The target is the UPF0102 protein H9690_06360 from Bacillota, or possibly one domain of it: MNNKTKGDSGERIAENYLKSKGYRIVDRNFRTREGEIDIIAANDGYLVFVEVKERFSDKYGYAAEAVGLRKQNKISQVASQYIKKYRYFDVNVRFDVIEVYFDEKRIEHIENAFDSFLRY

The starting binder is a nanobody, numbered sequentially rather than by an antibody scheme: EVQLVESGGGLVQPGGSLRLSCAASGFPISRYHMAWFRQAPGKEREFVAESKTVRRTGYGASVVGRFTMSRDDSKNTVYLQMNSLRAEDTAVYYCAAIPSTSNTRDYSYWGQGTLVTVSS

Predicted complex (target, then binder):
């Protein structure tokens, strides 16, 4: 059985991966009434909002790479609230997905996985 | 005819870096998932990295944080930047390709490989 204990193991792995690629971790688990963003990071002039997905194996994973439109909208709303709260009005933003495949001991990073519905 | 030609292998000291290239001909890599695998003597072939699109990249746990795969669809070439090399990274490195419409990892095309030796 995968020893997946909470989002801790998947989110920690994703965070360490991002740091190893030169990202700076700005915030974690930012929550509003609309939802939560797992990791917020900075890299190459971007503020990056990261959704972490934990998976068993990728023989079913290609369909799951599509974060549904409802989830995309929720993440965009939470990101907009973050931007307003901390006044990131003139910053390029990006939405990424990191998939952690625990049994296969690998990670997949999907940069700019979906467009935002942001309104400043 | 379909060809994958790896280059850039060689002898390097532990902690060093190498950049591998894989030039594809006979098909546009934009329609393919591209990957790197490696095989050390007496061991089974091991997944190293995969690029499904220019923005979707995956890594095996043994190389996460040290290796970076990239692709340049306009040059029909993929790359593997290998940093912080260790003796256990010694292997023949293979470039592989499978049509992007495939939902398996049974790669159809393989290069002849390039040898990487990490020793002091």
């Amino acid at each position: 059985m995968n020893n997946k204990t909470k989002g801790d193991s998947g989110e920690r792995i994703a965070e360490n991966y991002l740091k190893s690629k030169g990202y700076r971790i700005v915030d974690r688990n930012f929550r509003t009434r609309e939802g939560e963003i797992d990791i917020i990071a900075a890299n190459d002039g971007y503020l990056v909002f990261v959704e972490v997905k934990e998976r068993f194996s990728d023989k079913y994973g290609y369909a799951a790479e599509a974060v549904g439109l409802r989830k995309q909208n929720k993440i965009s709303q939470v990101a907009s609230q973050y931007i307003k709260k901390y006044r990131y009005f003139d910053v390029n933003v990006r939405f990424d997905v990191i998939e952690v495949y625990f049994d296969e001991k690998r990670i997949e990073h999907i940069e700019n996985a979906f467009d935002s519905f942001l309104r400043y | 005819e379909v060809q994958l030609v790896e280059s850039g292998g060689g002898l390097v000291q532990p902690g060093g870096s190498l950049r591998l290239s894989c030039a594809a001909s006979g098909f546009p890599i934009s329609r393919y998932h591209m990957a790197w695998f490696r095989q050390a003597p007496g061991k089974e072939r091991e997944f190293v990295a995969e690029s499904k699109t220019v923005r979707r990249t995956g890594y095996g746990a043994s190389v996460v944080g040290r290796f970076t795969m990239s692709r340049d669809d306009s040059k029909n070439t993929v790359y593997l930047q290998m940093n912080s090399l260790r003796a256990e990274d010694t292997a023949v490195y293979y470039c592989a390709a499978i049509p992007s419409t495939s939902n398996t990892r049974d790669y159809s095309y393989w290069g002849q490989g390039t040898l990487v030796t990490v020793s002091s």

The site centres on the target's strand from Lys105 to Ile110, which mixes charged and nonpolar side chains. Around it lie Glu99, Glu104 and Glu111, a helix bearing Tyr17 and Lys21, and the stretch from Asp58 to Tyr62. Every structure and binding outcome here is predicted, and none is measured. The starting nanobody has no reliable modelled placement on the target. Each candidate is made from the incumbent, the best design so far, and compared with it.

With asparagine in place of Thr57 in CDR2 and arginine in place of Asn103 in CDR3, the predicted binding outcome is a gain. A defined complex emerges, in which Asn57 hydrogen-bonds to the target's His109 and Arg103 to the target's Gly61. Both bonds join backbone to backbone, so they do not explain why these side chains help. Both changes are carried forward.

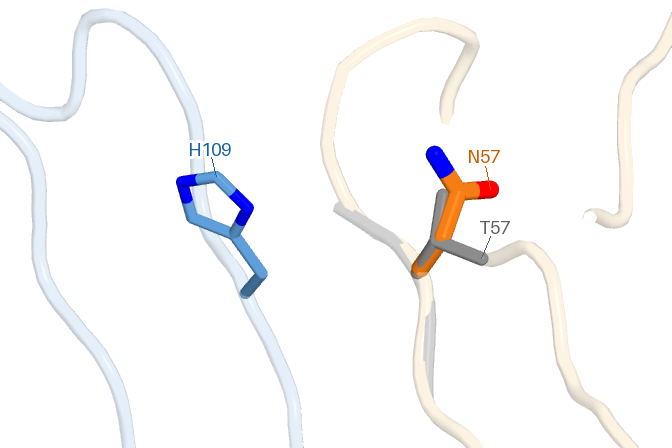
Asparagine in place of Thr57 near the target's His109, with the old side chain gray, the new one orange and target residues blue. In every panel, a dashed line is a polar contact in that particular model; the discussion ignores those that don't recur across predictions.

If the binder takes alanine in place of Gly58, aspartate in place of Tyr59 and threonine in place of Ser108, the complex is expected to form more readily. Where glycine only grazed the strand, Ala58 rests against the target's Arg106 and Glu108. Asp59 keeps tyrosine's contact with the target's Tyr17 and backbone bond to Ile107, and adds a salt bridge to Lys21, which loses its hydrogen bonds to the binder's Phe67 and Thr68. The binder's Glu50 and Arg105 gain salt bridges to the target's Arg106 and Asp58 respectively, though binder Lys52 now approaches the like-charged Arg106. Position 108 of the binder makes no lasting contact. Closer packing and charge pairing plausibly share the credit, and this becomes the incumbent.

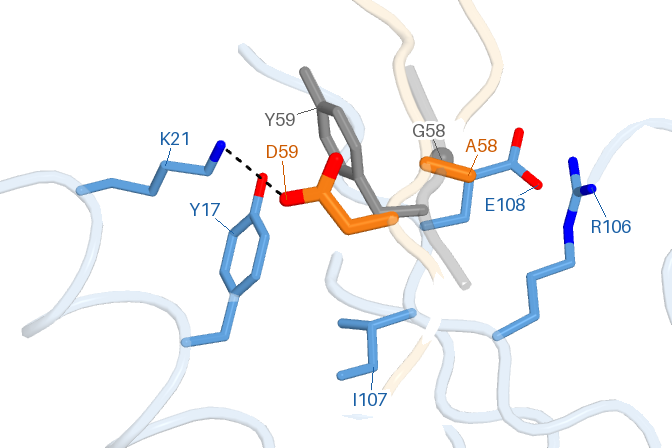
Aspartate in place of Tyr59 and alanine in place of Gly58, with the target's Tyr17, Lys21 and Arg106 to Glu108.

For glutamine in place of Arg55, serine in place of Asn57 and tyrosine in place of Arg103, predicted affinity is severely compromised. The backbone bonds to the target's Glu111 and His109 survive, but Gln55 does not lie against Glu111 as arginine did. Arg103's faint touch on the target's Tyr62 disappears, as does the bridge from binder Arg105 to target Glu108. Backbone pairing alone appears insufficient, and the incumbent stays.

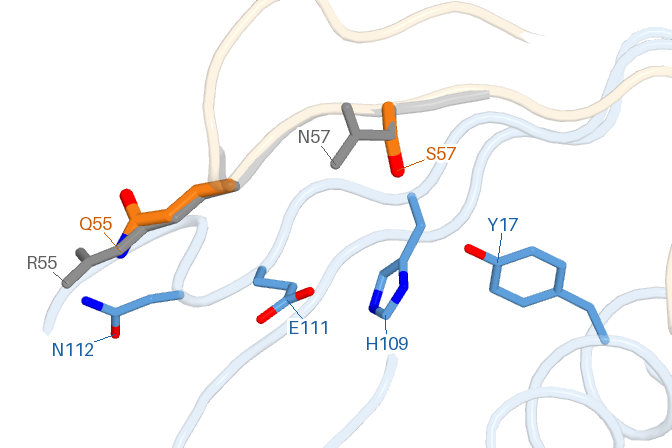
Glutamine in place of Arg55 and serine in place of Asn57, with the target's His109 and Glu111.

The modelled outcome for aspartate in place of Glu50, asparagine in place of Asp59 and glycine in place of Arg105 is a large loss. No reliable complex remains. All these positions held salt bridges: Glu50 to the target's Arg106, Asp59 to its Lys21, and Arg105 to its Asp58, Glu104 and Glu108. Shortening one side chain and removing charge from the others probably undoes that pairing.

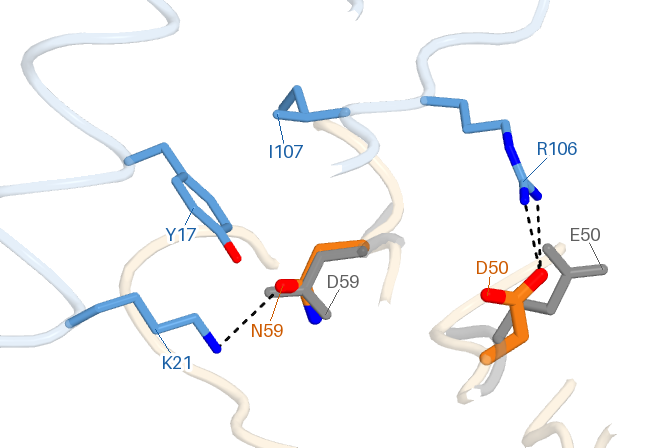
Asparagine in place of Asp59 and aspartate in place of Glu50, with the target's Lys21 and Arg106.

Given alanine in place of Arg55 and glycine in place of Arg103, the complex is predicted to form far less readily. The binder loses its defined position. Alanine can supply the backbone for bonding to the target's Glu111, but little side chain to lie against it. Arg103 was only marginally in contact, although glycine could loosen CDR3.

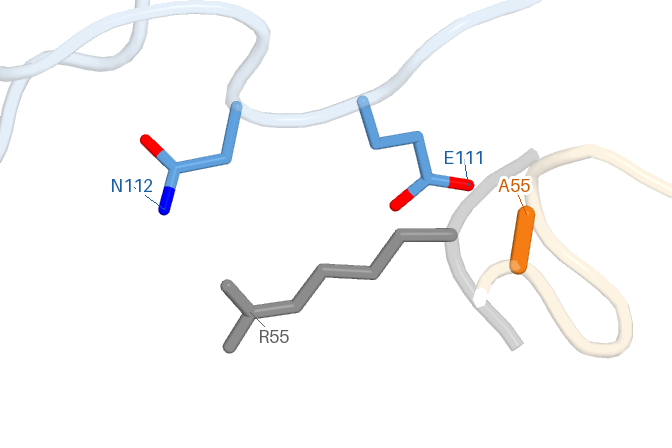
Alanine in place of Arg55, laid onto the incumbent's pose, near the target's Glu111 and Asn112.

With leucine in place of Asn57 and asparagine in place of Arg105, computed affinity is badly compromised. No dependable arrangement is found. Asn57 bonded to the target's His109 through its backbone, so leucine's effect is hard to read. Asparagine at 105 lacks the reach and charge that engaged the target's acidic cluster.

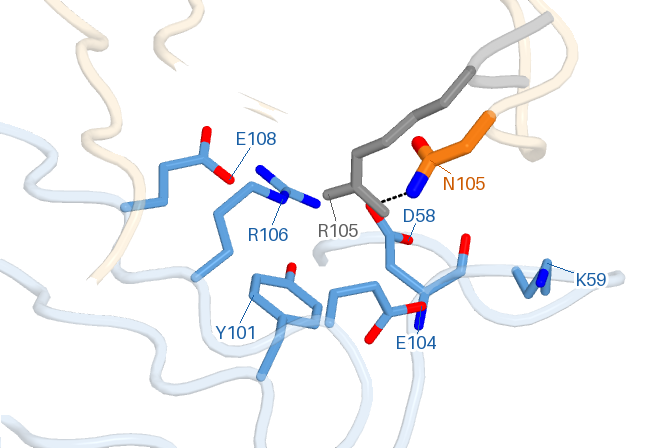
Asparagine in place of Arg105, with the target's Asp58, Glu104, Arg106 and Glu108.

For tryptophan in place of Asn57, leucine in place of Ala58 and histidine in place of Arg103, the predicted outcome is a heavy loss. The placement becomes uncertain. Asn57 and Ala58 sat directly against the target's strand, between Arg106 and His109, where bulky replacements may hold the backbones apart. Histidine's share is unknown.

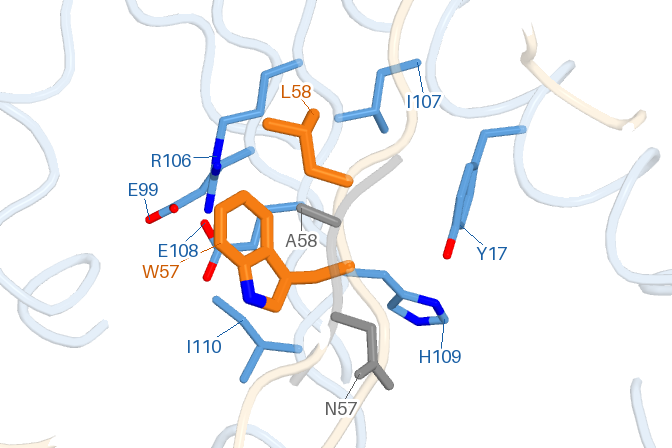
Tryptophan in place of Asn57 and leucine in place of Ala58, laid onto the incumbent's pose, along the target's Arg106 to Ile110.

If the binder carries serine in place of Arg55 and leucine in place of Arg105, the complex is expected to form much less readily. It has no settled geometry. Serine offers little surface to the target's Glu111, and leucine, though able to pack, cannot form arginine's salt bridges.

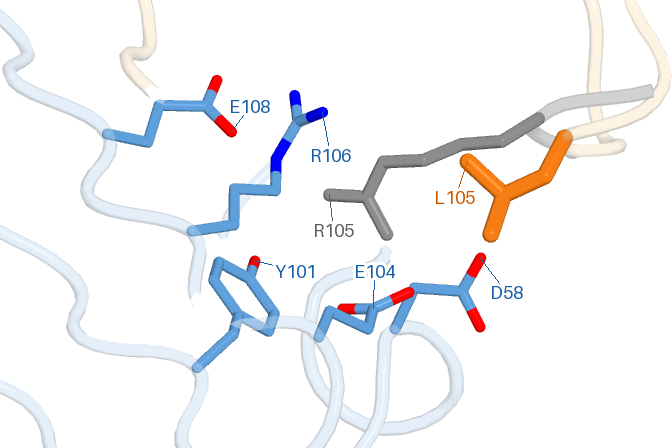
Leucine in place of Arg105, laid onto the incumbent's pose, near the target's Asp58, Glu104 and Glu108.

Predicted affinity with serine in place of Arg55, lysine in place of Arg56 and glutamate in place of Asp59 is sharply compromised. Glu59 preserves aspartate's contacts, and the binder's Glu46 newly meets the target's Lys105. Ser55, however, lets go of the target's Glu111. Lys56 lies along target residues His109 to Glu111 without arginine's bridge to Glu108, and the binder's Asn57 loses its backbone bond. This end of CDR2 seems to slip even though position 56 stays positive.

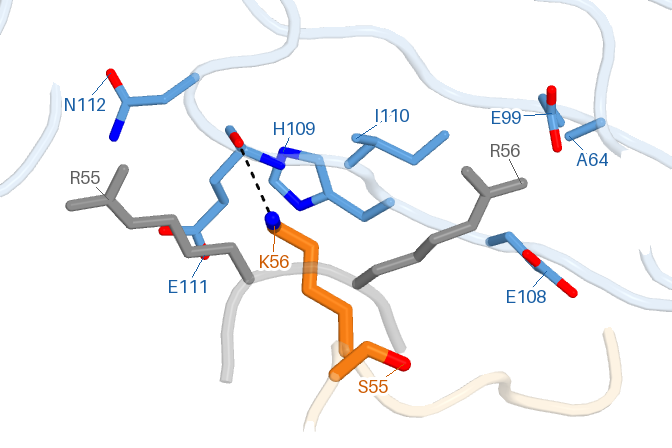
Lysine in place of Arg56 and serine in place of Arg55, with the target's Glu108 to Glu111.

The computed outcome for asparagine in place of Arg31 in CDR1 and serine in place of Thr53 in CDR2 is a gain. Neither position touches the target steadily, before or after, and the binder's Asp59 stops leaning on the target's Tyr17. The contacts do not explain the improvement. Both changes are kept. In this new incumbent, Arg56 also bridges to the target's Glu99, while Arg105 rests on the target's Tyr62 and Arg106 and pairs with Glu104.

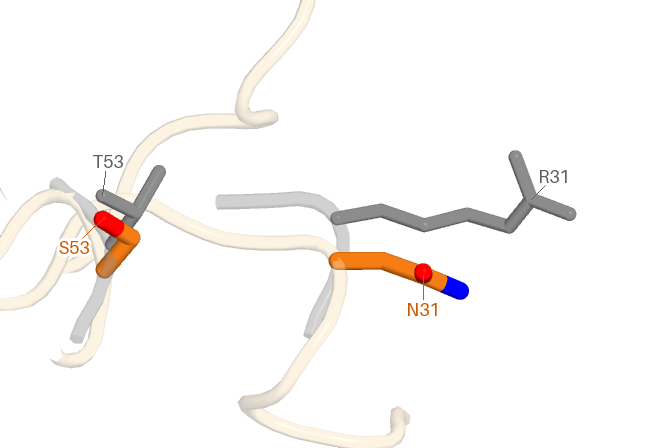
Asparagine in place of Arg31 and serine in place of Thr53, with no target residue close enough to draw.

With asparagine in place of Lys52 and alanine in place of Asn57, the complex is predicted to form far less readily. Ala57 retains the backbone bond to the target's His109, and Asp59 regains contact with the target's Tyr17. Asn52 escapes lysine's closeness to the target's Arg106 but forfeits its bridge to Glu108. The bridges from Arg56 to target Glu99 and from Arg105 to target Glu104 also vanish. Relieving a repulsion apparently does not repay those losses.

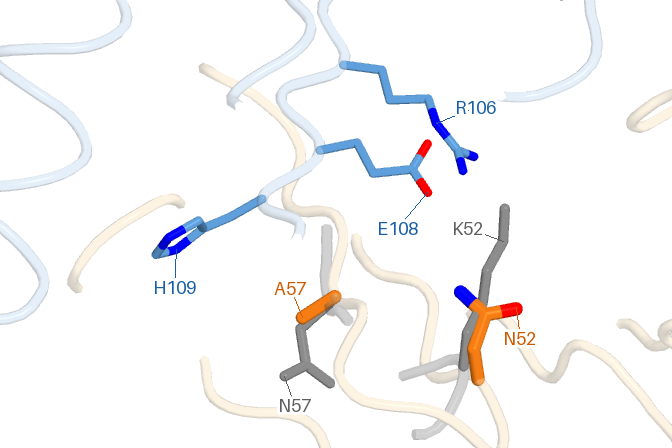
Alanine in place of Asn57 and asparagine in place of Lys52, with the target's Arg106, Glu108 and His109.

For tyrosine in place of Asp59 and lysine in place of Arg105, modelled affinity is compromised. Tyr59 keeps the backbone bond but gives up the bridge to the target's Lys21, which returns to the binder's Phe67 and Thr68. Lys105 pairs with the target's Asp58 and Glu104, yet lacks arginine's packing on Tyr62 and Arg106. Retaining that charge may be why the setback is not larger.

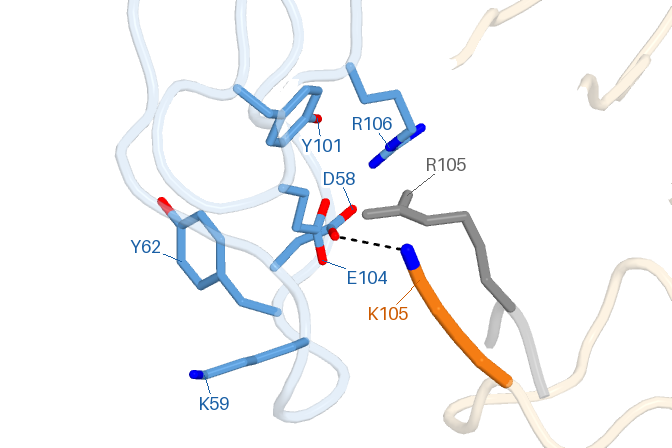
Lysine in place of Arg105, with the target's Asp58, Tyr62, Glu104 and Arg106.

With aspartate in place of Glu50 and lysine in place of Arg55, the expected binding outcome is a large loss. Both charges are conserved, yet no reliable complex forms in the model. Aspartate may fall short of the target's Arg106, and lysine may fit against its Glu111 less well than arginine's flat guanidinium group.

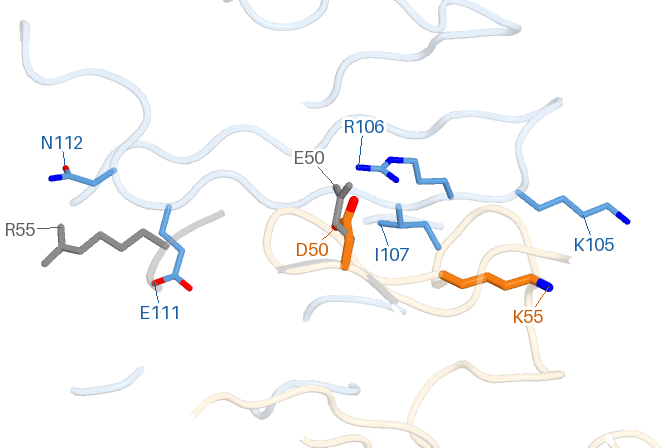
Lysine in place of Arg55 and aspartate in place of Glu50, laid onto the incumbent's pose, with the target's Arg106 and Glu111.

If the binder takes arginine in place of Asp59, lysine in place of Thr104 and histidine in place of Arg105, the complex is predicted to form much less readily. Its geometry is unresolved. Arg59 would bring positive charge toward the target's Lys21, and mostly neutral histidine is a poor partner for the target's Glu104. Thr104 had only brushed the target's Tyr60.

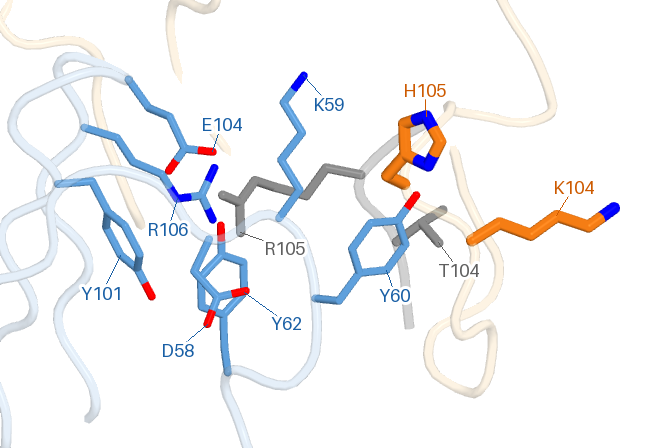
Histidine in place of Arg105 and lysine in place of Thr104, laid onto the incumbent's pose, near the target's Tyr60, Tyr62 and Glu104.

Computed affinity with glycine in place of Ala58, tyrosine in place of Asp59 and asparagine in place of Arg103 is severely compromised. These reversions remove alanine's packing on the target's Arg106 and Glu108 and aspartate's bridge to its Lys21, while Asn103 remains peripheral. The bridges from Glu50 to target Arg106 and from Arg105 to target Glu104 go too. Renewed contacts with the target's helix, through the binder's Tyr59, Phe67 and Thr68, seem a poor exchange.

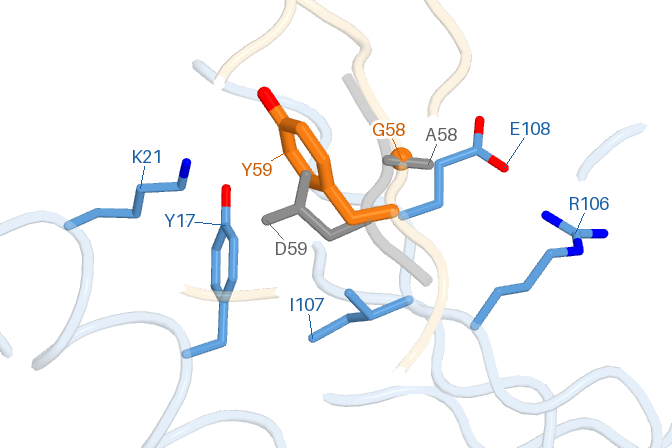
Tyrosine in place of Asp59 and glycine in place of Ala58, with the target's Tyr17, Lys21 and Arg106 to Glu108.

The predicted outcome for tyrosine in place of Lys52, tyrosine in place of Arg56 and glutamine in place of Arg105 is a steep loss. The binder finds no consistent position, plausibly because it has shed the positive charges that paired with the target's Glu99, Glu104 and Glu108.

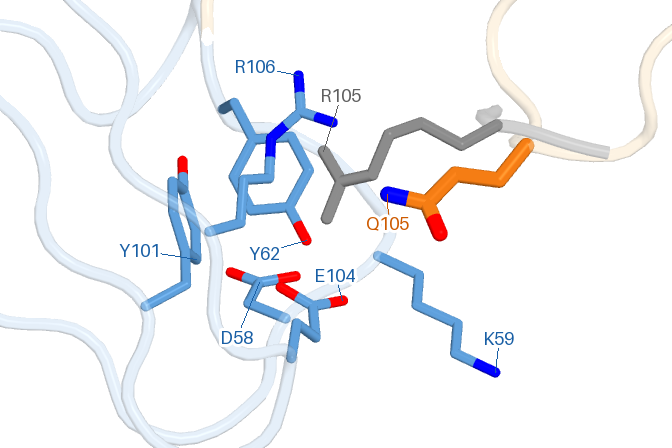
Glutamine in place of Arg105, laid onto the incumbent's pose, near the target's Tyr62, Glu104 and Arg106.

Given isoleucine in place of Val54, threonine in place of Arg56 and threonine in place of Arg105, the complex is expected to form far less readily. No trustworthy placement results. Val54 merely skimmed the target's Glu111, so the likelier cause is that short, neutral threonines cannot replace the arginines' salt bridges and packing.

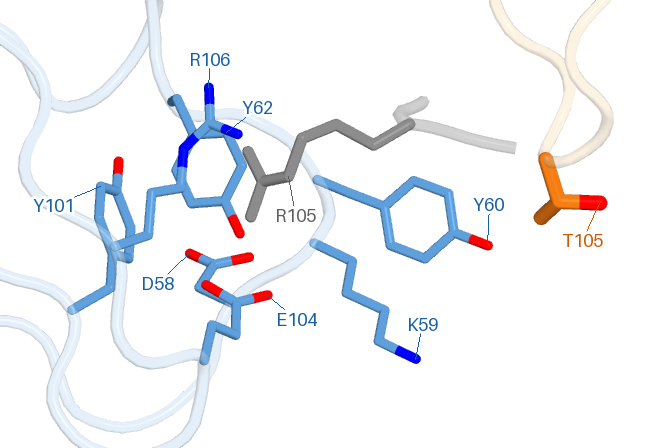
Threonine in place of Arg105, laid onto the incumbent's pose, near the target's Tyr62, Glu104 and Arg106.

With histidine in place of Arg56 and serine in place of Ala58, predicted affinity is badly compromised. The complex is again ill defined. Histidine probably cannot span the target's Glu99 and Glu108 while resting on Ile110, and serine puts a hydroxyl where a methyl group fitted closely.

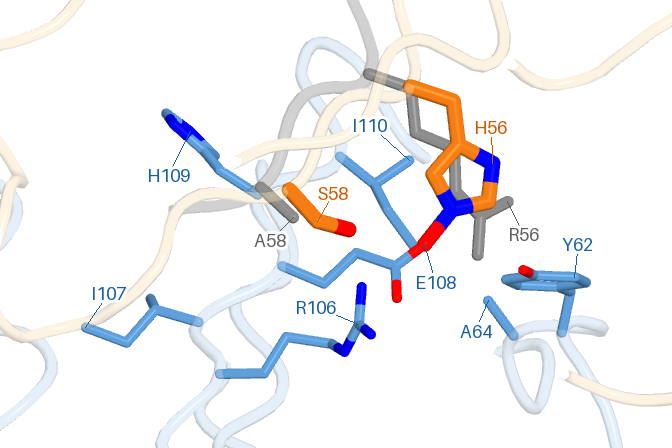
Histidine in place of Arg56 and serine in place of Ala58, along the target's Arg106 to Ile110.

For glycine in place of Glu50, proline in place of Arg55 and alanine in place of Thr104, the modelled outcome is a large loss. No credible arrangement survives. Glycine cannot bridge to the target's Arg106, and proline, with its constrained backbone and missing amide hydrogen, may disturb pairing with the target's Glu111. Thr104 had little contact to lose.

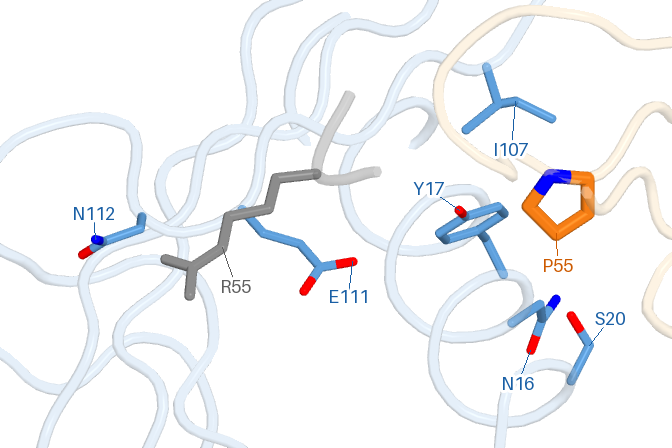
Proline in place of Arg55, laid onto the incumbent's pose, near the target's Glu111 and Asn112.

The best design carries Asn31, Ser53, Asn57, Ala58, Asp59, Arg103 and Thr108. It is predicted to bind far better than the start, with a confidently modelled interface: EVQLVESGGGLVQPGGSLRLSCAASGFPISNYHMAWFRQAPGKEREFVAESKSVRRNADGASVVGRFTMSRDDSKNTVYLQMNSLRAEDTAVYYCAAIPSTSRTRDYTYWGQGTLVTVSS

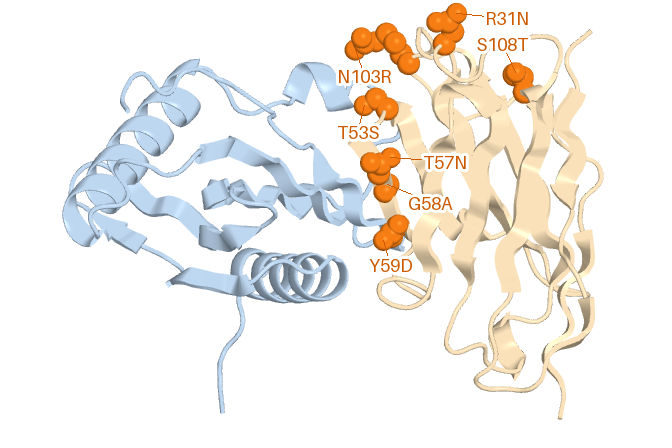
The final complex, with the target pale blue, the binder pale orange and side chains that differ from the start as orange spheres.

The predictions favor a binder that runs CDR2 and the adjoining framework along the target's strand. Binder positions 55, 57, 59 and 61 pair backbone to backbone with the target's Glu111, His109, Ile107 and Lys105 respectively. Compact side chains suit the middle, with asparagine at 57 and alanine at 58, while framework Phe47 and Val64 rest on the target's Arg106 and Tyr17.

Around that pairing, the models favor matched charges of the right length. The binder's Glu50 and Asp59 meet the target's Arg106 and Lys21, and its Lys52 and Arg56 meet the target's Glu108, with Arg56 also reaching Glu99. Arginine at 55 lies against the target's Glu111, and arginine at 105 pairs with the target's Glu104 while packing on Tyr62. Candidates replacing Arg103 all fare worse, though its slight contact does not say why.

The predictions disfavor bulk at 57 and 58, proline at 55, and shortening or neutralizing the charged side chains. Even candidates with lysine for an interface arginine fall behind. Because every candidate combines changes, these preferences are inferred from recurring patterns, and no single change is shown to be decisive.